Client: The target is the Activator of Hsp90 ATPase homologue 1/2-like C-terminal domain-containing protein from the Bacteroidota/Chlorobiota group.

Target sequence: MFSLKISVTLPADPDSVFRALTNAKAIRAWSGQSGKVSATIGGKFEYFDGWVTGRVLAYAPGKKLVHTWLPSDWPKDAQATIVQVDLARSDNGTKVTLRHKGFSSKRECEKHKQGWQEFVFGPIKDHFDSHQ

Starting minibinder sequence: SLAKEIKKAVEEGKEEEFKEKFIEFAKEKGLKDDLKNVDFSLAFKVLKIVFENLNDDDFDVDEYILQLLKAFIKLDPNSPEAEAFKAVVKAQ

A model of the two together, with the target as the first chain:
């Protein structure tokens, strides 16, 4: 099993960063696609117009989000992976630590690390920068 | 605290001790009468996954266990949510 870790600082307070990750309007604004993150444990997680789905395992506003992650283009017998996001206030906004675990392939893990930066954290940072 | 005892029982794989303490926790929270359809074995397995995948930096274990308990009280065993929890457990 393979895992990845990403640490980035986003220029917004922890509640705003948490909202960017979880609120349907915010997700649409930075990603250009639909998403859903339930505040209820066991509730639905969805990003990228349903390309990836999952279930919420932990939900602590401004602090922590844990959910499963299963892309629709993985083999039908593929196992869901687990994403853990931790937020901490910093001098420059919010330090986000993302851990994504359970990849069966090193190549898929590396592609997801690139994808998190390119399609999630980069766009979120651009979103906050454009709303100064 | 009882939440910390639950976490310890889960981490040590002590399912029967977990069940006893989880029921006591529900009683302390005023939810004792809502437990008849709770799948304690599934709750144990989900908690084991969550605690194994957490980095323990001041995570509010009491609040988390309460949220999970409330979710499992409402959980219809034939629902997509129940199947999703079972799928998460199976994947580990």
């Amino acid at each position: 099993m393979f895992s990845l870790k990403i640490s980035v600082t986003l220029p917004a307070d922890p509640d705003s960063v948490f909202r960017a990750l979880t609120n349907a309007k915010a997700i649409r604004a930075w990603s250009g696609q639909s998403g859903k993150v339930s505040a209820t444990i066991g509730g639905k997680f969805e990003y990228f117009d349903g390309w990836v789905t999952g279930r919420v395992l932990a939900y602590a506003p401004g602090k922590k989000l844990v959910h499963t992650w299963l892309p629709s283009d993985w083999p039908k017998d593929a196992q869901a992976t687990i994403v853990q996001v931790d937020l901490a206030r910093s001098d420059n906004g919010t330090k986000v630590t993302l851990r994504h675990k359970g990849f069966s392939s090193k190549r898929e893990c590396e592609k997801h690390k690139q994808g998190w930066q390119e399609f999630v954290f980069g766009p979120i940072k651009d979103h906050f920068d454009s709303h100064q | 605290s009882l939440a910390k005892e639950i976490k310890k029982a889960v981490e040590e794989g002590k399912e029967e001790e977990f069940k006893e303490k989880f029921i006591e926790f529900a009683k302390e929270k005023g939810l004792k009468d809502d437990l008849k359809n709770v799948d304690f074995s599934l709750a144990f397995k989900v908690l084991k996954i969550v605690f194994e995948n957490l980095n323990d930096d001041d995570f509010d274990v009491d609040e988390y266990i309460l949220q999970l308990l409330k979710a499992f009280i409402k959980l219809d065993p034939n629902s997509p949510e129940a199947e999703a929890f079972k799928a998460v457990v199976k994947a580990q």

Consultant: All structures and outcomes here are computed predictions, and none comes from an experiment.

Client: What happens on changing the binder's glutamate 81 to tryptophan?

Consultant: Glu81, in helix 5, grazes the target's Gly42 and Arg55. The replacement is predicted to be strongly deleterious. The variant has no reliable binding pose, so the cause is uncertain, but a bulky ring may fit poorly here, and any attraction between the acid and the arginine is gone.

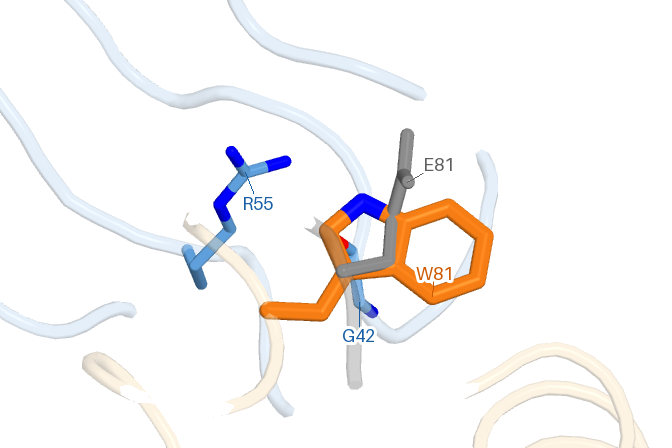
Glutamate 81 to tryptophan near Gly42 and Arg55, with the old side chain gray, the new one orange and target residues blue. These views use one predicted model apiece and draw its polar contacts as dashes; the text goes by what most predictions agree on, which may be fewer bonds.

Client: What about asparagine 55 to serine with tyrosine 64 to leucine?

Consultant: The binder's loop residue Asn55 rests on the target's Arg99. Tyr64, in helix 4, lies against the target's Ile41 and Ala58 and hydrogen bonds to the backbone of Leu57. Together the replacements are predicted to be deleterious, and no dependable pose emerges. Leucine cannot make the tyrosine's hydrogen bond, though the serine may share responsibility.

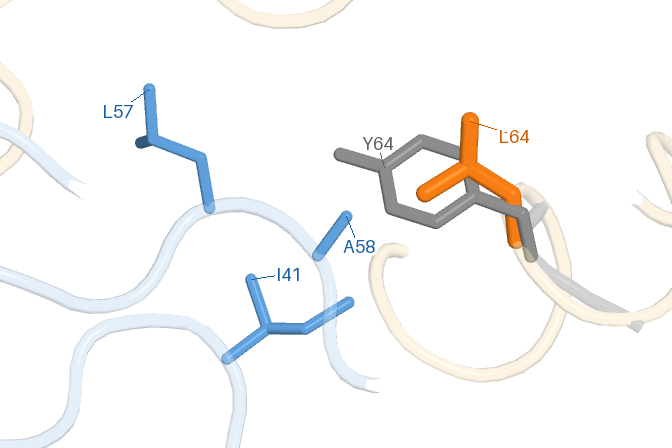
Tyrosine 64 to leucine, laid onto the parent's pose, with the target's Ile41, Leu57 and Ala58.

Client: And asparagine 53 to glutamine?

Consultant: Asn53, in binder helix 3, brushes the target's Ile82, Gln84 and Lys101. This one is predicted to be neutral, so the parent sequence stays. Gln53 forms a backbone hydrogen bond with Gln84, while the binder's Val50 loses its contact with the target's Leu57. The gain and loss may cancel.

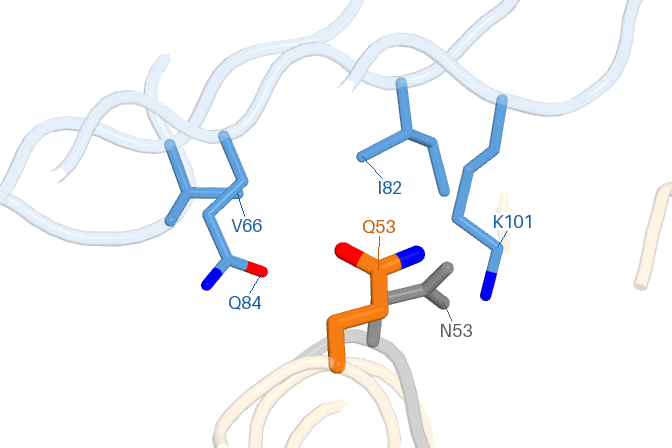
Asparagine 53 to glutamine beside the target's Val66, Ile82, Gln84 and Lys101.

Client: How does glutamate 52 to histidine fare?

Consultant: Glu52, also in helix 3, only just reaches the target's Lys101. The replacement is predicted to be neutral and is not kept. His52 has no lasting contact with the target, which suggests that this position contributes little.

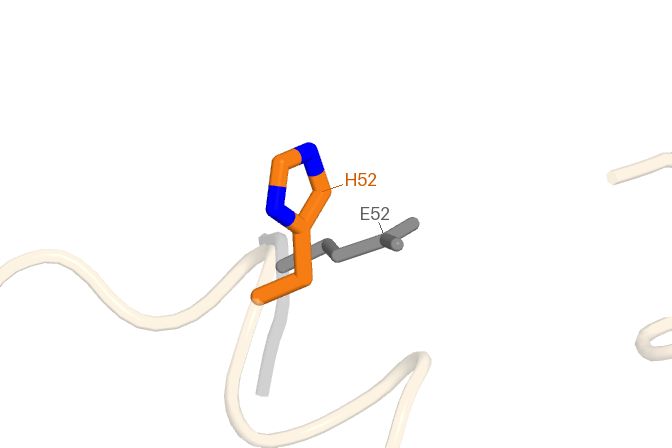
Glutamate 52 to histidine, with no target residue near enough to be drawn.

Client: Suppose tyrosine 64 to leucine comes with glutamine 67 to glutamate?

Consultant: Tyr64 has its contacts with the target's Ile41, Leu57 and Ala58, and Gln67, on the same helix, lightly touches Ile41 and Tyr59. This pair is predicted to be strongly deleterious, leaving no trustworthy pose. Both variants lacking the tyrosine suffer, which hints that its ring and hydrogen bond matter, but neither isolates it.

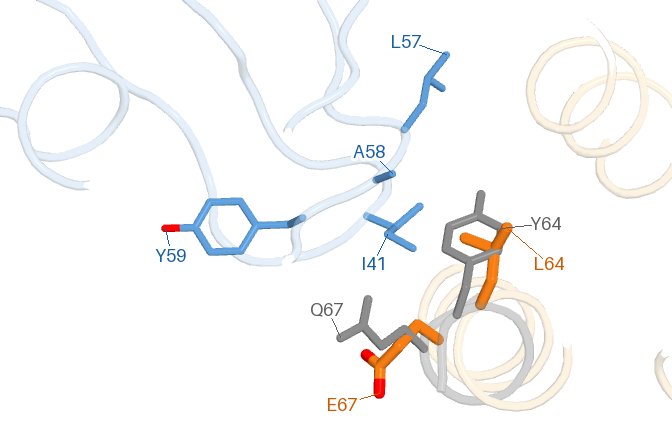
Tyrosine 64 to leucine and glutamine 67 to glutamate, with the target's Ile41, Leu57, Ala58 and Tyr59.

Client: What of glutamate 81 to phenylalanine with alanine 91 to glycine?

Consultant: Glu81 skims the target's Gly42 and Arg55, and Ala91, later in helix 5, sits against Gln79. The combination is predicted to be strongly deleterious, and the complex cannot be placed with confidence. An aromatic ring at 81 may again fit badly, while glycine removes a methyl group and tends to loosen helices.

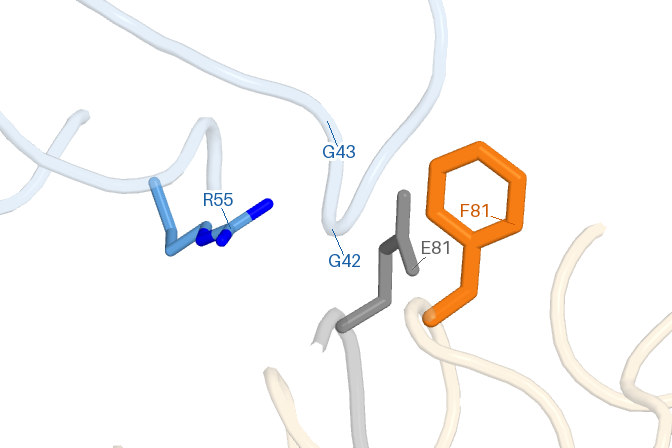
Glutamate 81 to phenylalanine near the target's Gly42, Gly43 and Arg55.

Client: What comes of asparagine 55 to glutamate with valine 88 to isoleucine?

Consultant: Asn55 leans on the target's Arg99, and Val88, in helix 5, on Thr68. The variant is predicted to be beneficial and becomes the parent sequence.

Glu55 lies against the target's Arg99 and Lys101, forms salt bridges with both, and makes a backbone hydrogen bond with Gln84. Ile88 keeps Thr68 and also reaches the target's Arg55. The binder's Leu54 gains contact with Gln84, although Val50 slips off Leu57. An acid suits that basic patch and a larger branched side chain covers more surface, so either replacement could be responsible.

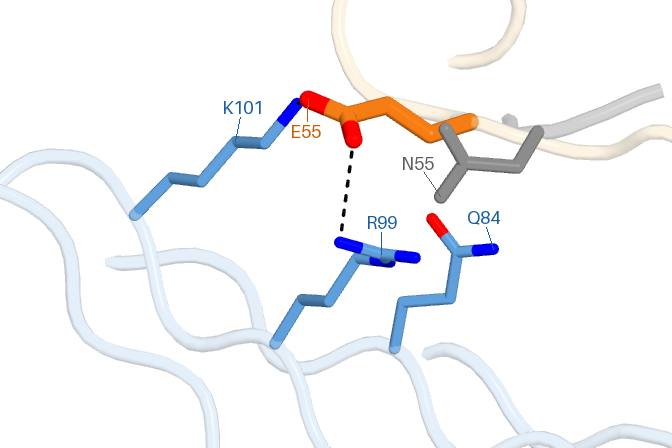
Asparagine 55 to glutamate with the target's Gln84, Arg99 and Lys101.

Client: How about glutamate 81 to glutamine with glutamine 92 to valine?

Consultant: In the new parent, Glu81 rests on the target's Gly42, and the terminal Gln92 grazes Ile82. These replacements are predicted to be deleterious. Gln81 merely brushes the target's Thr40 and Ile41, Val92 has faint contact with Thr68 and Ile82, and the binder's Ile88 trades Thr68 for Leu57. Glutamine is about the size of glutamate, so charge may matter at 81, though the valine confounds that reading.

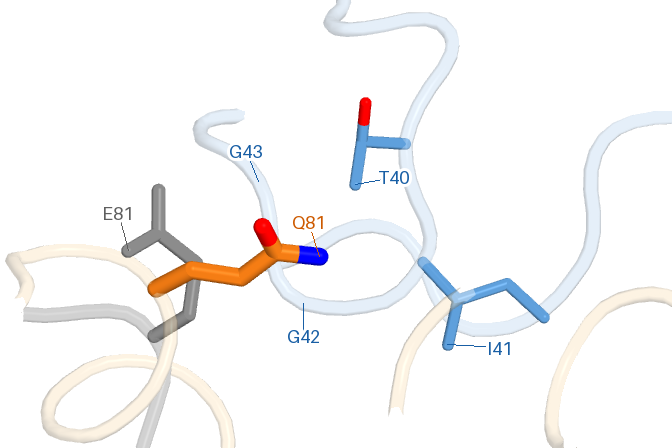
Glutamate 81 to glutamine beside the target's Thr40, Ile41, Gly42 and Gly43.

Client: What does valine 50 to tryptophan do?

Consultant: Val50, in helix 3, now has only marginal contact with the target's Leu57. The replacement is predicted to be deleterious. Trp50 does lie against the target's Ala58, Lys64 and Val66, but the binder shifts. Its Ile88 picks up Leu57, while Leu54 leaves Gln84 and Glu55 loses its packing and salt bridge with Lys101. Making room for the ring seems to cost more than the ring adds.

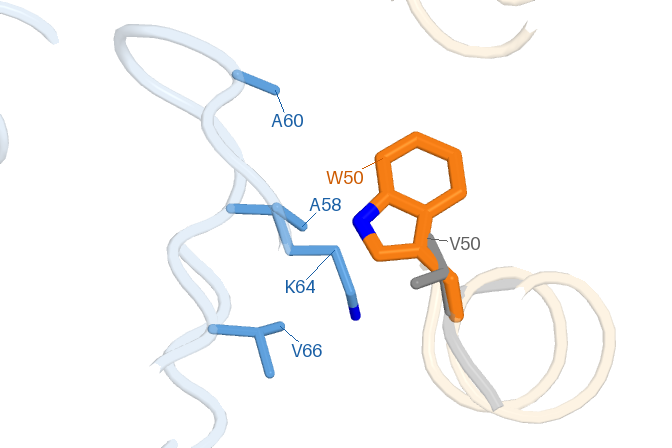
Valine 50 to tryptophan, with the old binder laid onto the new pose, near the target's Ala58, Ala60, Lys64 and Val66.

Client: And leucine 68 to threonine?

Consultant: Leu68, in helix 4, presses against the target's Ile41. The change is predicted to be beneficial, and this variant is the new parent sequence. Thr68 hardly reaches Ile41, but the binder's Val50 now meets Leu57 and Ala58, and Asn53 makes a backbone hydrogen bond with Gln84. In exchange, Leu54 loses Gln84, and Glu55 no longer lies snugly against Arg99 and Lys101. A smaller side chain may let helix 3 settle better.

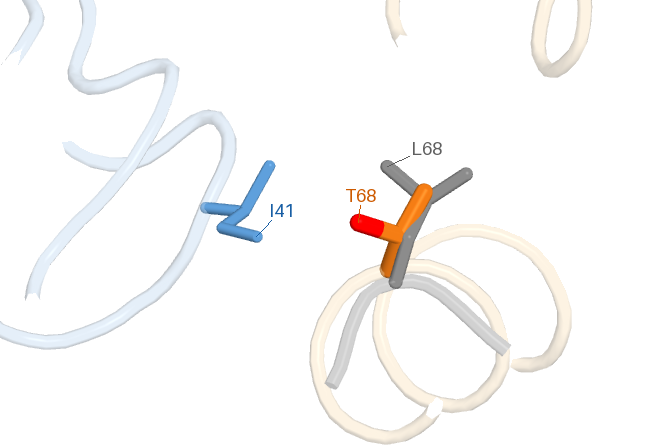
Leucine 68 to threonine next to the target's Ile41.

Client: What about leucine 54 to isoleucine?

Consultant: The binder's Leu54, in the loop after helix 3, lies on the target's Lys64. Here the replacement is predicted to be deleterious. Ile54 only skims Lys64, Val66 and Gln84. The binder's Glu55 gains packing with Arg99 and a salt bridge with Lys101, but Val50 loses Ala58 and Phe85 loses Leu57. Branching nearer the backbone may fit less well in this particular pose.

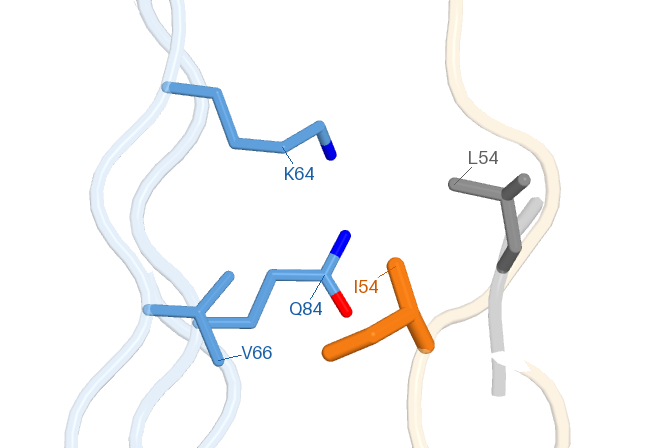
Leucine 54 to isoleucine, with the old binder laid onto the new pose, beside the target's Lys64, Val66 and Gln84.

Client: How does alanine 84 to serine turn out?

Consultant: Ala84, in helix 5, sits against the target's Arg55. Serine is predicted to be deleterious, even though it keeps that contact and adds a hydrogen bond to the arginine. The contacts do not explain this result. Serine's weaker preference for helices, or the cost of taking its hydroxyl out of water, could contribute.

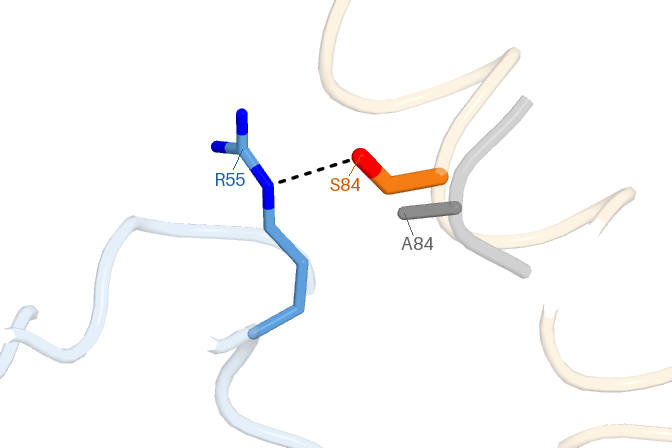
Alanine 84 to serine with the target's Arg55.

Client: What follows from leucine 75 to methionine?

Consultant: Leu75, in the loop after helix 4, has no consistent contact with the target. The replacement is predicted to be beneficial and is carried into the parent sequence.

Met75 only brushes the target's Ile41, but the pose moves. The binder's Asn53 switches its backbone hydrogen bond from Gln84 to Lys101, Glu55 makes one with Gln84, and Leu54 moves from Lys64 to Gln84. Val50 gives up Ala58. The benefit probably comes from this reseating, though the contacts do not show how methionine causes it.

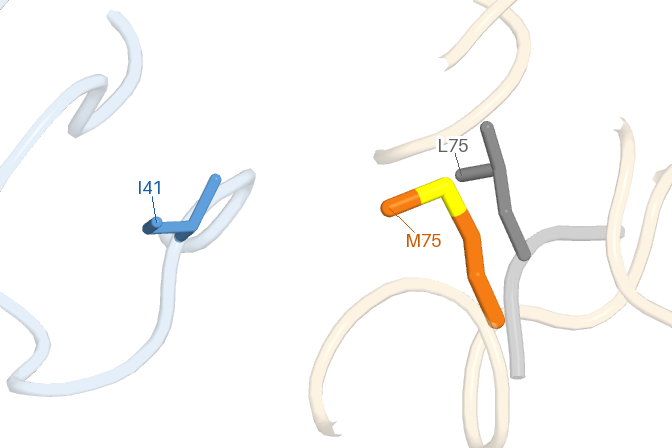
Leucine 75 to methionine near the target's Ile41.

Client: What does leucine 54 to isoleucine do in this parent?

Consultant: Leu54 now rests on the target's Val66 and Gln84. This time the replacement is predicted to be neutral, and leucine stays. Ile54 keeps the same partners, so the shifted pose apparently accepts either shape. The effect of a replacement can depend on the rest of the design.

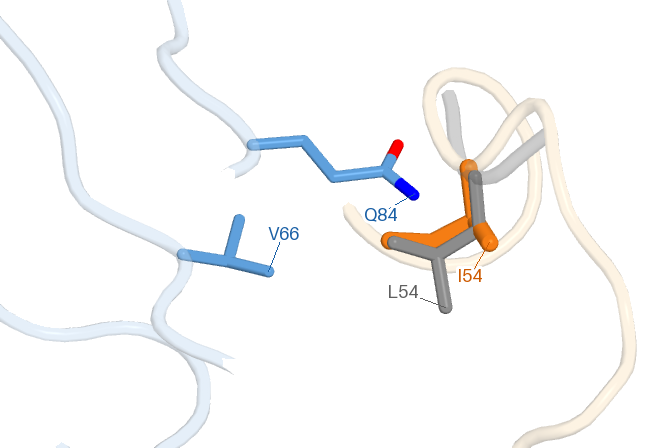
Leucine 54 to isoleucine with the target's Val66 and Gln84.

Client: And glutamine 67 to leucine with glutamate 81 to histidine?

Consultant: Gln67 now lies against the target's Ile41 and hydrogen bonds to the backbone of Tyr59, while Glu81 rests on Gly42. The pair is predicted to be strongly deleterious. Leu67 just grazes Ile41 and Tyr59, and His81 just grazes the target's Arg55. The binder also loses the salt bridge from Asp56 to Arg99 and the contact of Phe59 with Ala58. Leucine's inability to hydrogen bond and the missing acid are both plausible causes.

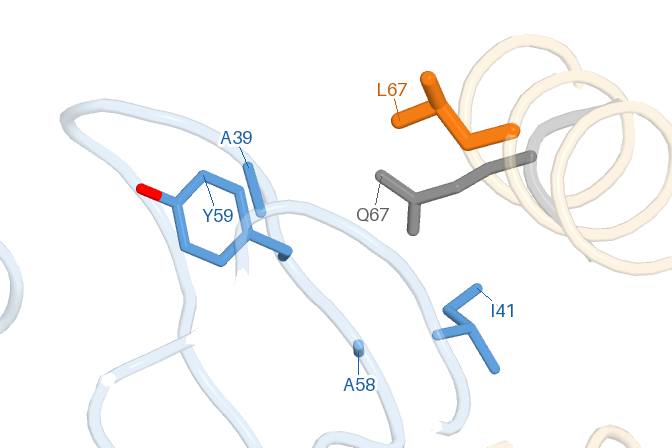
Glutamine 67 to leucine near the target's Ala39, Ile41, Ala58 and Tyr59.

Client: What about leucine 69 to isoleucine with alanine 84 to phenylalanine?

Consultant: Leu69, in helix 4, makes no regular target contact, and Ala84 touches the target's Arg55. This variant is predicted to be strongly deleterious. Ile69 remains off the interface, while Phe84 lies against the target's Arg55 and Thr68. The binder's Ile88 loses Arg55, Gln67 loses Ile41, and Asp56 loses its salt bridge with Arg99. The ring may crowd its neighbors aside, though Ile69 could also disturb the binder's fold.

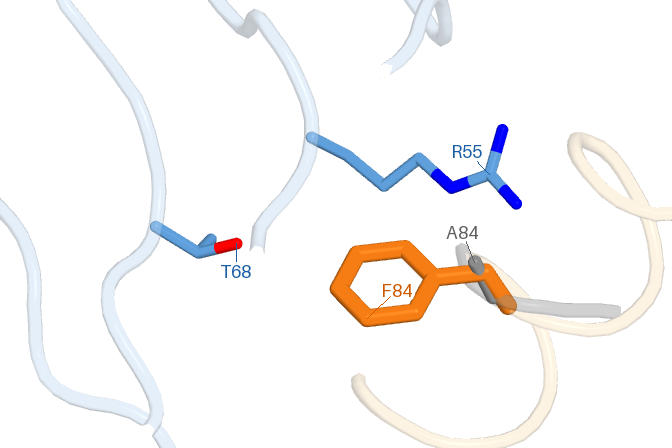
Alanine 84 to phenylalanine with the target's Arg55 and Thr68.

Client: How does valine 50 to alanine compare?

Consultant: Val50 sits against the target's Leu57 in this parent. Alanine is predicted to be strongly deleterious. Ala50 has no stable target contact, and although the binder's Glu55 gains a salt bridge with Arg99, Asp56 loses its own. Phe59 also leaves Ala58, and Gln67 leaves Ile41. Given the tryptophan result too, position 50 seems to need a medium-sized hydrophobic side chain.

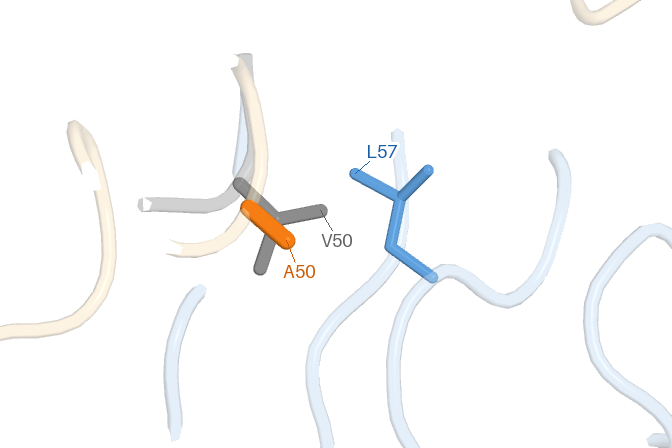
Valine 50 to alanine beside the target's Leu57.

Client: Which design is best overall?

Consultant: It is the one combining asparagine 55 to glutamate, leucine 68 to threonine, leucine 75 to methionine and valine 88 to isoleucine. It is predicted to bind far better than the start, with a confidently modelled interface.

Final sequence: SLAKEIKKAVEEGKEEEFKEKFIEFAKEKGLKDDLKNVDFSLAFKVLKIVFENLEDDDFDVDEYILQTLKAFIKMDPNSPEAEAFKAIVKAQ

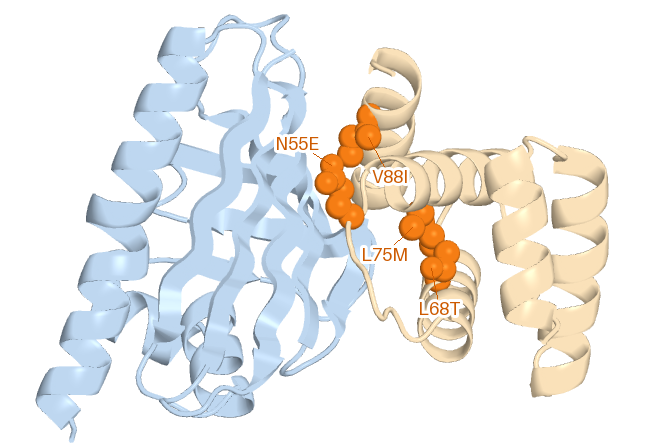
The whole final complex, with the target pale blue, the binder pale orange and side chains that differ from the start as orange spheres.

Client: What does this target want from a binder?

Consultant: The predictions favor hydrophobic cover across its strands and the adjoining Ile41. The binder's Val50, Phe59, Tyr64 and Phe85 cover the target's Ile41, Leu57 and Ala58, with Leu54 on Val66 and Ile88 on Arg55 and Thr68. Tyr64 and Gln67 also hydrogen bond to the target's backbone, so side chains that both pack and bond appear to suit those positions. Acids at binder positions 55 and 56 complement the target's Lys101 and Arg99, supported by backbone hydrogen bonds from the same stretch.

They also favor keeping glutamate at 81, alanine at 84 and valine at 50, with threonine at 68 and methionine at 75, which seem to help indirectly. They disfavor tryptophan at 50 or 81, alanine at 50 and serine at 84. Phenylalanine at 81 or 84 and replacements at 64 or 67 also look unfavorable, though these appear only in pairs. An added contact is predicted to be no guarantee of better binding, particularly when it displaces others.